The starting design is a helical minibinder of 79 residues that lies against a haloacid dehalogenase-like hydrolase from the Terrabacteria group. All structures and binding outcomes described here are computed, not measured.

Target sequence, possibly a single domain of the protein: MKKYILFDHDGVLVDTEFWYYKAGERALADIGFTLDKDQYLRDMTQSLGTWSQARAAGIDEQTISKQREVRNVYYQEYLRTEAIEIEGVVEALAELSKYVRMPS

Starting binder: SKEEYALFKDVLALFVEIIEKYGAEEVANMSKEELEEHAAIVFAKAAKKRGDTSEATRKLVRKYFFLLAKMLRLLVNDN

The two are predicted to dock like this:
């Protein structure tokens, strides 16, 4: 996969988006669903998210919710190992997550 | 480095202030032009706090700001 075709050419930004995709790919592979990369990129551009293909295939929201948590674990693992040049990125993920899908 | 980590945390705190003002969804969906305007404000604030207006610091602040913006976009828009 050529990073510059699919992601911003800023090295850090490319690595962040790439590993988010890989974490989602892995979490869906765990339940037997093969994530199509080109459709994933289109879905993310349209704000449809990682799970749009799985929903279209009939995977239920309870399973998706579980695998979203699994994907988050994988993403943190990748950030710790692959984004080494920016210390604090996992802390930033935790902080930003507080403001996403909040009742307010 | 210790200095870079401190700068990243300063940028993160300023980015969170923006989220608190506008909301995570609005920030996640800002245009590049809107993000550039906020990045410049964040640099001005970070530079004032640190006494450092160097181009190297400006580039790092910009790098960190856009990293945070992209991370937020991924989190908010991953429906």
């Amino acid at each position: 996969m050529k990073k510059y075709i699919l992601f911003d050419h800023d090295g850090v930004l490319v690595d962040t988006e790439f590993w988010y995709y890989k974490a989602g790919e892995r979490a869906l592979a765990d339940i037997g669903f093969t994530l199509d990369k080109d459709q994933y990129l289109r879905d993310m551009t349209q704000s449809l998210g990682t799970w749009s293909q799985a929903r279209a295939a009939g995977i239920d929201e309870q399973t998706i919710s579980k695998q979203r948590e699994v994907r988050n674990v994988y993403y943190q693992e990748y950030l710790r190992t692959e984004a080494i040049e920016i210390e604090g990125v996992v802390e930033a993920l935790a902080e930003l997550s507080k403001y996403v899908r909040m009742p307010s | 480095s210790k200095e870079e980590y401190a700068l990243f945390k300063d940028v993160l705190a300023l980015f969170v202030e923006i989220i608190e003002k506008y909301g995570a969804e609005e920030v996640a969906n800002m245009s590049k032009e809107e993000l550039e305007e906020h990045a410049a404000i964040v640099f001005a604030k970070a530079a004032k706090k640190r006494g450092d207006t160097s181009e190297a610091t400006r580039k790092l602040v910009r790098k960190y700001f856009f990293l945070l913006a992209k991370m937020l976009r991924l989190l908010v828009n991953d429906n």

The binder's first helix runs along the target from Ile86 to Tyr99, presenting Tyr5, Phe8, Leu12, Phe15, Val16, Ile19 and Glu20. Its fourth helix sets Leu67 against target Val12 and Thr16, Met71 against Val89 and Leu93, and Leu74 against Glu17 and Tyr20. The binder's tail, Asp78 and Asn79, reaches a polar patch that includes target Thr50, Arg68 and Arg71. Each mutant is made from the best design so far, the incumbent, and compared with it.

With proline in place of Glu55 and valine in place of Leu67, predicted binding holds about steady. Position 55 has no stable contact with the target in either form. The shorter valine gives up target Val12 and Thr16 and rests on Ile86, while hydrogen bonds from the binder's backbone to target Arg101 disappear. The rearrangement brings no clear advantage, so the starting design stays.

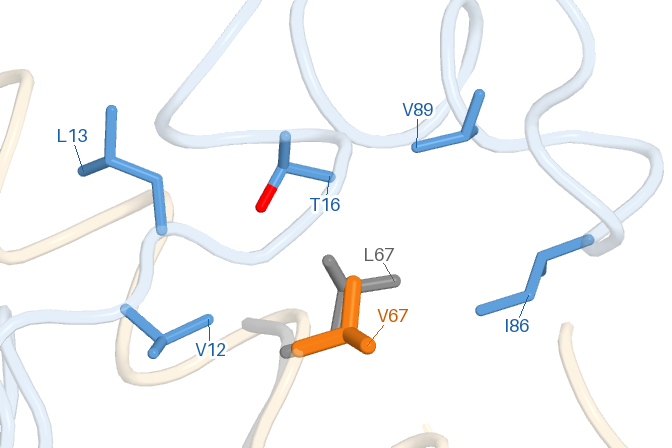
Valine in place of Leu67 near target Val12, Thr16 and Ile86, with the old side chain gray, the new one orange and target residues blue. These views use one predicted model apiece and draw its polar contacts as dashes; the text counts only contacts that most of the models share.

Glutamine in place of Leu74 brings a large predicted loss in complex formation. The leucine lies against target Glu17 and Tyr20; glutamine keeps Tyr20 and hydrogen bonds to Tyr75, but leaves Glu17. A polar group must shed water to enter an interface, and the new bonding probably fails to repay that cost.

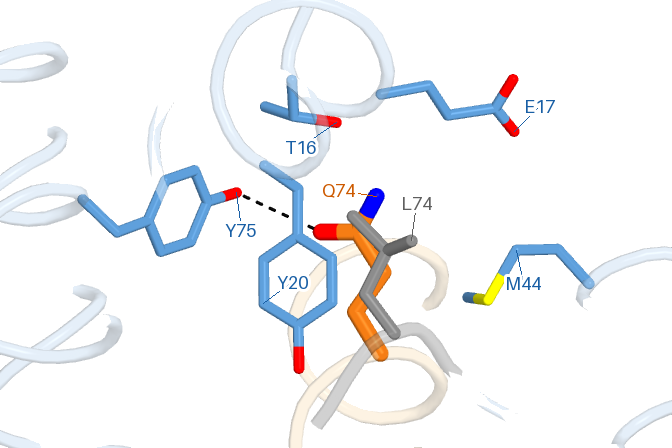
Glutamine in place of Leu74, with target Glu17, Tyr20 and Tyr75.

Were the binder to take on leucine in place of Ala44 and proline in place of Leu74, the expected result would be weaker binding. Position 44 makes no lasting target contact, and proline retains only target Tyr20. Proline also lacks the backbone hydrogen that a helix uses for bonding, so it may unsettle this segment, though the two mutations cannot be judged separately.

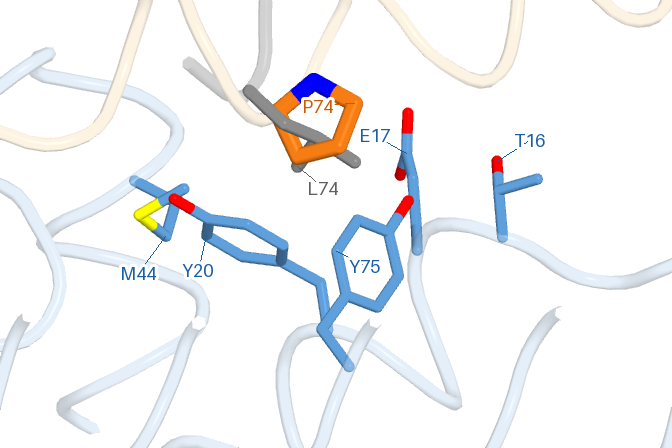
Proline in place of Leu74, with target Thr16, Glu17 and Tyr20.

With arginine in place of Glu4 and lysine in place of Val16, the modelled affinity rises. Neither residue at position 4 engages the target steadily. Lys16 keeps the valine's contact with target Tyr99 and adds a salt bridge to Glu95, as suits a long hydrocarbon stem with a charged tip. Elsewhere, binder Lys9 pairs with target Glu91. This mutant alone cannot divide the credit, and both mutations pass into the new incumbent.

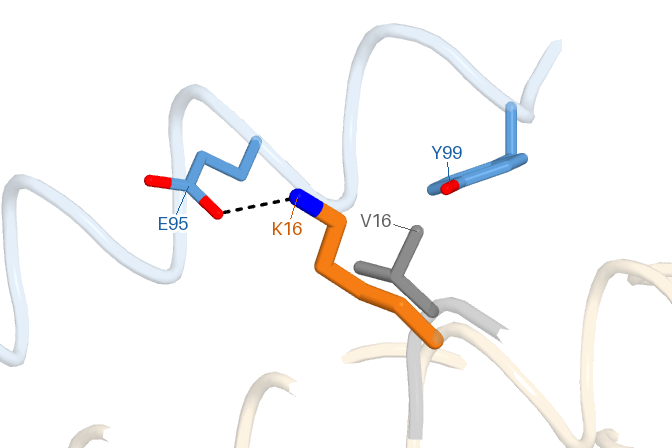
Lysine in place of Val16, with target Glu95 and Tyr99.

Binding with asparagine in place of Lys70 and isoleucine in place of Leu74 is predicted to worsen. In the incumbent, Lys70 lies against target Leu6 and Glu17, whereas asparagine meets Phe7. Leu74 by now touches target Thr16 as well as Glu17 and Tyr20, and isoleucine misses Thr16. Either the shorter reach at 70 or the different branching at 74 could be responsible.

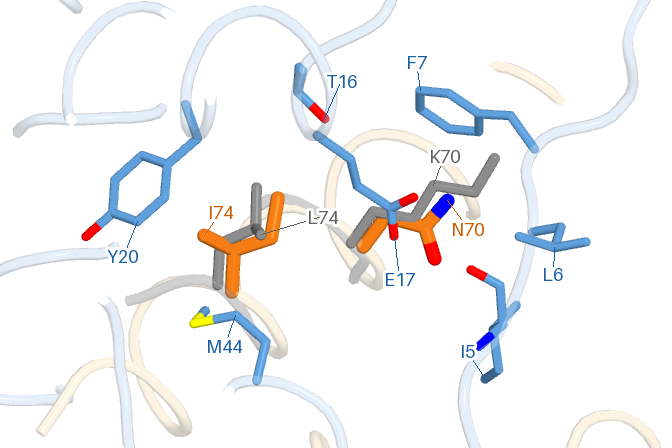
Isoleucine in place of Leu74 and asparagine in place of Lys70, with target Leu6, Phe7, Thr16 and Glu17.

For methionine in place of Lys9, the computed consequence is a gain in complex formation. The lysine's salt bridge to target Glu91 goes, and methionine finds no steady partner. Binder Leu12 now reaches target Glu95, and binder Met71 shifts from target Leu96 to Val89. These contacts do not clearly explain the gain, but evidently a salt bridge can be dispensable. Met9 is carried forward.

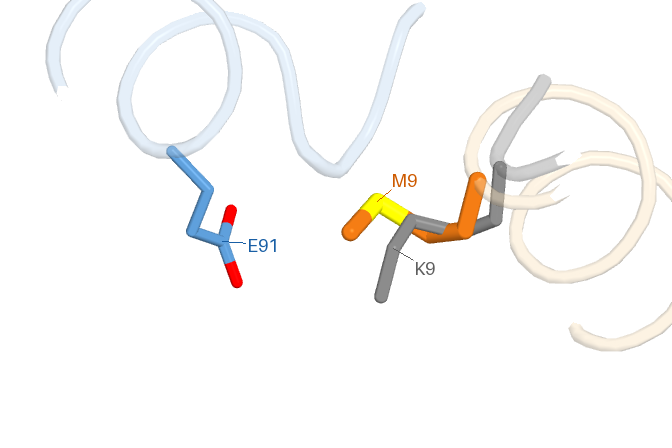
Methionine in place of Lys9, with target Glu91.

Giving the binder valine in place of Leu67 and leucine in place of Met71 would be expected to weaken binding greatly. Position 67 keeps target Ile86 but loses Thr16. Position 71 keeps Thr16 but exchanges target Val89 and Leu93 for Leu96. Both replacements are hydrophobic, which suggests that this surface also depends on side-chain length and shape.

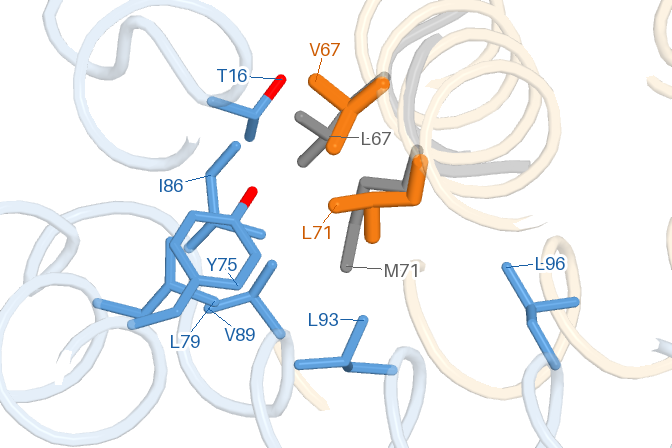
Leucine in place of Met71 and valine in place of Leu67, with target Thr16, Ile86, Val89, Leu93 and Leu96.

With lysine in place of Glu26, the predicted affinity stays about the same. This position on the second helix has no regular target partner before or after, so the reversed charge presumably has little to act on. The incumbent keeps Glu26.

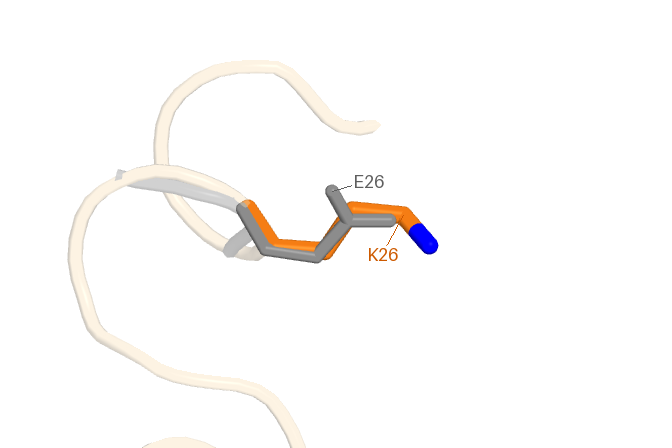
Lysine in place of Glu26, with no target residue near enough to draw.

Modelled binding with arginine in place of Leu12 worsens. The leucine sits against target Ala92 and Glu95; arginine keeps Ala92 and forms a salt bridge with Glu95. Along the same helix, however, binder Tyr5 loses its contact with target Gly88 and its hydrogen bond to Glu91. Accommodating the long, charged side chain may disturb how the helix sits.

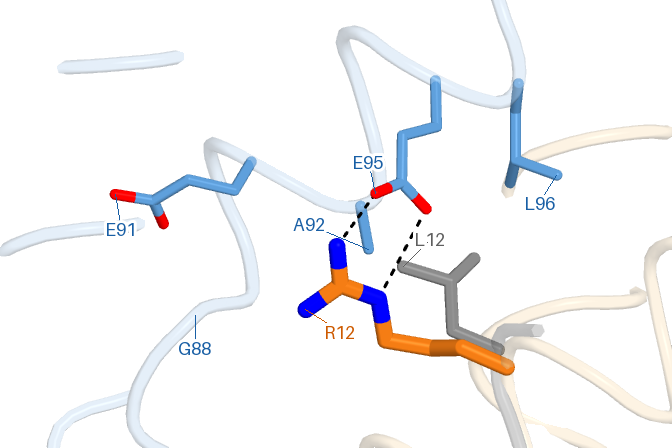
Arginine in place of Leu12, with target Glu91, Ala92 and Glu95.

Valine in place of Leu67, this time alone, produces a predicted loss in complex formation. The leucine spans target Thr16 and Ile86, while valine reaches only Ile86, and binder Met71 slips from target Val89 to Leu96. Shorter reach is a plausible cause, but its cost seems to depend on context, since valine together with Pro55 is roughly neutral in the starting design.

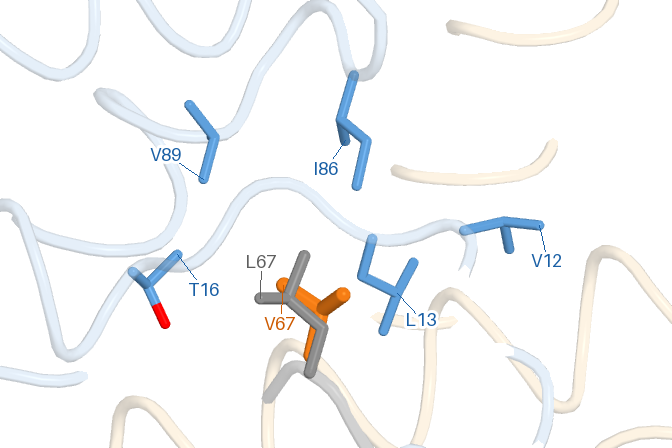
Valine in place of Leu67, with target Thr16, Ile86 and Val89.

Were the binder to carry leucine in place of Phe15 and glutamine in place of Asn79, the computed result would be much weaker binding. Leucine only grazes target Leu96, on which the phenylalanine rests. At the tail, glutamine keeps a backbone hydrogen bond to target Arg68 but loses the bonds to Ser47 and Arg55. Separate parts of the interface loosen together, and either could dominate.

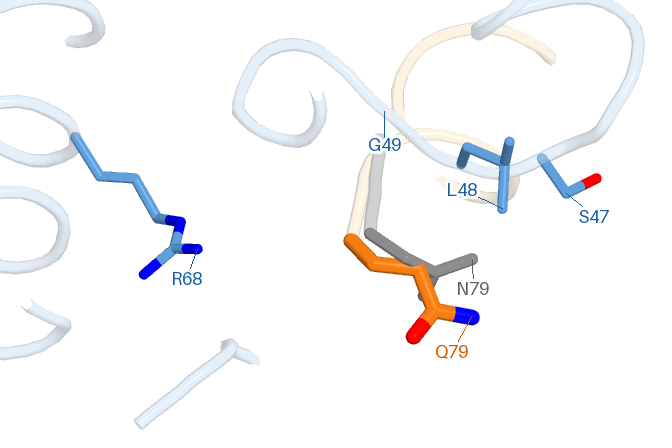
Glutamine in place of Asn79, with target Ser47 and Arg68.

With lysine in place of Tyr5 and histidine in place of Leu74, the predicted affinity falls sharply. In the incumbent, Tyr5 covers target Glu87 and Gly88 and hydrogen bonds to Glu91, while Leu74 lies against Thr16, Glu17 and Tyr20. The mutant cannot be placed reliably on the target, so there are no trustworthy new contacts to interpret.

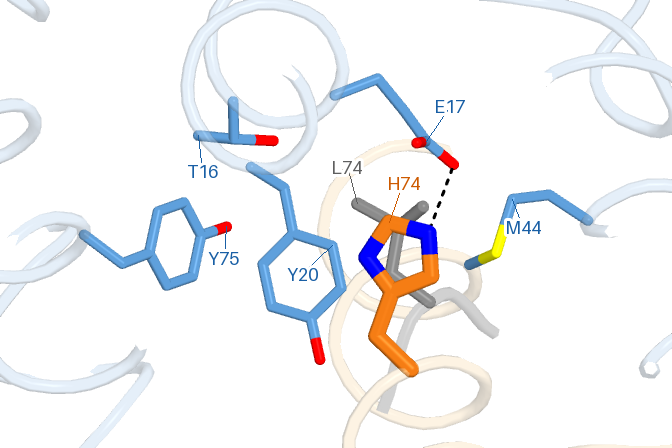
Histidine in place of Leu74, with target Thr16, Glu17 and Tyr20.

Binding with phenylalanine in place of Met71 and valine in place of Asn79 is computed to be far worse. The ring meets the same target residues as methionine, Thr16, Val89 and Leu93, but the binder shifts and its Leu67 comes away from target Thr16 and Ile86. Valine, lacking a polar side chain, loses the hydrogen bond to the backbone of target Ser47. Ring bulk, a looser tail or both may be at work.

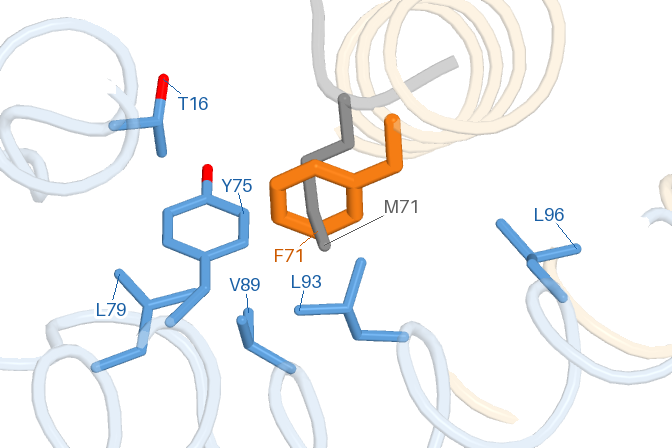
Phenylalanine in place of Met71, with target Thr16, Val89 and Leu93.

For phenylalanine in place of Met30 and serine in place of Ala56, the predicted consequence is a gain in complex formation. Position 30 is in a loop and position 56 in the fourth helix, and neither touches the target consistently before or after. The contacts offer no explanation, although an effect on the binder's own fold is conceivable. Both mutations join the incumbent.

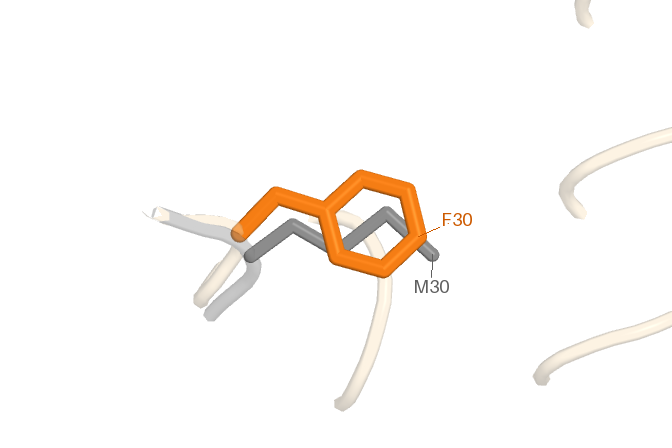
Phenylalanine in place of Met30, with no target residue near enough to draw.

Asparagine in place of Glu20, together with glutamate in place of Asp78, would be expected to cause a large loss of binding. Asn20 loses the hydrogen bond to target Tyr99 and hardly reaches that residue. Glu78 still bonds to target Thr50 and Arg71 and adds Trp51, but forfeits the hydrogen bond to Tyr20 and the links to Arg68. Conserving a charge need not conserve its network, though the loss could stem from either site.

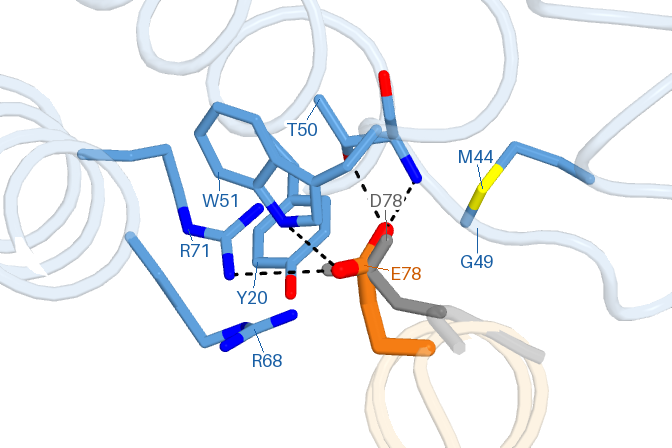
Glutamate in place of Asp78, with target Tyr20, Thr50, Trp51, Arg68 and Arg71.

With serine in place of Ala24, the modelled affinity falls. Both side chains touch target Tyr99 from the second helix, and serine adds a hydrogen bond to its backbone. Since no contact is lost, the cause is uncertain; the hydroxyl may give up better interactions with water than it gains here.

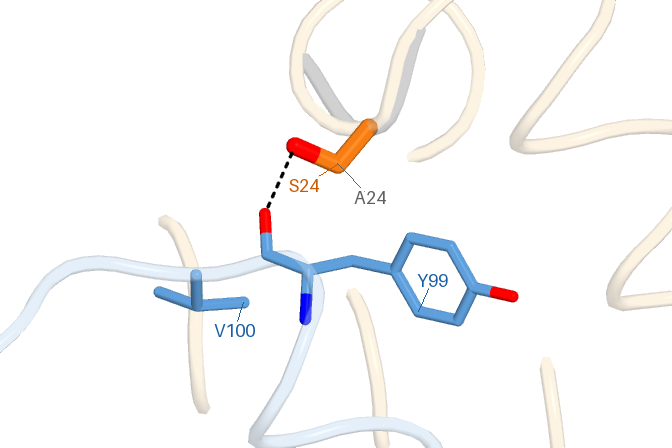
Serine in place of Ala24, with target Tyr99 and Val100.

Predicted binding with glutamate in place of Leu74 worsens greatly. Glutamate preserves the contacts with target Thr16, Glu17 and Tyr20 and adds hydrogen bonds, including to Thr16 and Tyr75. It also puts a negative charge beside target Glu17. Repulsion probably contributes, but neutral glutamine fares badly too, pointing to a broader preference for a nonpolar side chain.

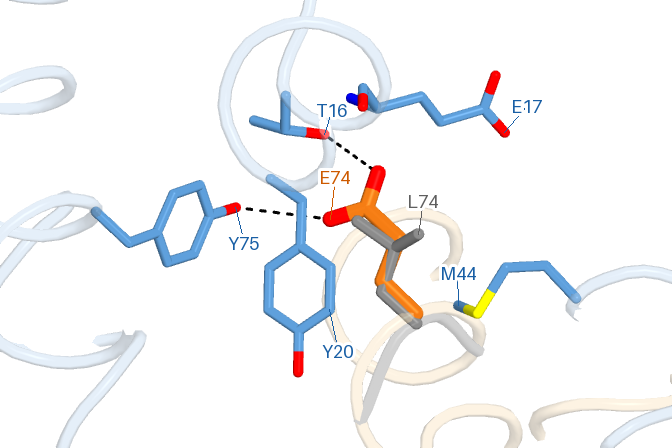
Glutamate in place of Leu74, with target Thr16, Glu17, Tyr20 and Tyr75.

Alanine in place of Leu68 and isoleucine in place of Met71 bring a large computed loss in complex formation. Leu68 only brushes target Ala92 and Leu96, and alanine retains just a faint touch on Leu96. Isoleucine keeps target Leu93 and gains Leu96 but leaves Thr16 and Val89. A branched residue may fit less well than methionine, or trimming Leu68 may weaken the binder's own packing.

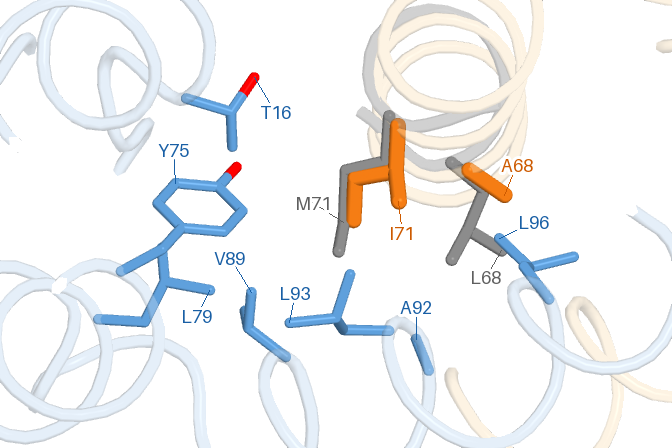
Isoleucine in place of Met71 and alanine in place of Leu68, with target Thr16, Val89, Leu93 and Leu96.

Were the binder to take back valine in place of Lys16, the predicted result would be weaker binding. Valine still touches target Tyr99 but cannot form the salt bridge to Glu95, and binder Leu12 also loses Glu95. Because Arg4 remains, this reversal isolates position 16 and supports a contribution from the lysine itself, which stays.

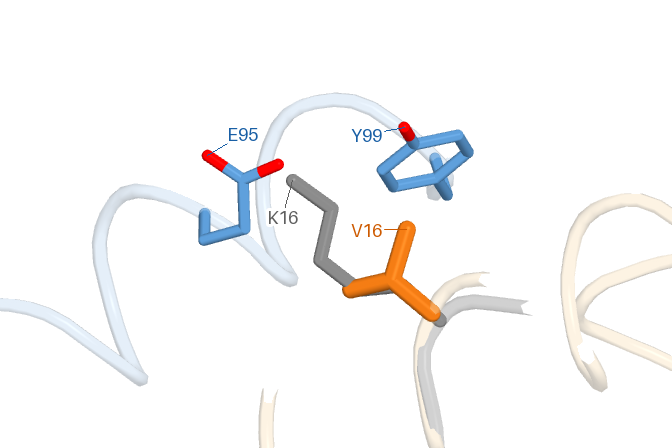
Valine in place of Lys16, with target Glu95 and Tyr99.

The best design overall carries arginine in place of Glu4, methionine in place of Lys9, lysine in place of Val16, phenylalanine in place of Met30 and serine in place of Ala56. It is predicted to bind far better than the start, and its interface is modelled with confidence.

Final binder: SKERYALFMDVLALFKEIIEKYGAEEVANFSKEELEEHAAIVFAKAAKKRGDTSESTRKLVRKYFFLLAKMLRLLVNDN

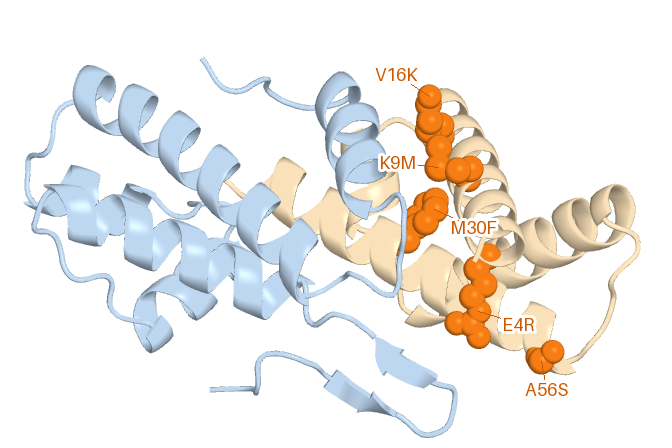
The whole final complex, with the target pale blue, the binder pale orange and side chains that differ from the start as orange spheres.

Against this target, the predictions favor a hydrophobic face bordered by well-placed polar groups. On the binder's first helix, Tyr5, Phe8, Leu12 and Phe15 supply aromatic and aliphatic cover for the target from Ile86 to Leu96. Position 16 does better with lysine, which reaches target Glu95 while lying against Tyr99. Binder Ile19, Glu20 and a small, nonpolar Ala24 complete the setting of that tyrosine.

On the fourth helix, the favored residues are leucine at 67, flexible methionine at 71 and leucine at 74, all touching target Thr16, with binder Leu75 against target Leu93, Leu96 and Val100. At the tail, short polar Asp78 and Asn79 suit the target's Ser47, Thr50 and nearby arginines. The case for Leu74 is the firmest, while those for Met71 and the tail rest on paired mutations. Met9 and the pairing of Phe30 with Ser56 are also favored, for reasons the contacts leave open.

The predictions argue against polar or acidic side chains at 74, arginine at 12, serine at 24 and, in the improved binder, valine at 67. They also counsel caution about reshaping position 71 or lengthening the tail's side chains, and about trading a well-fitted nonpolar residue for an extra hydrogen bond or salt bridge.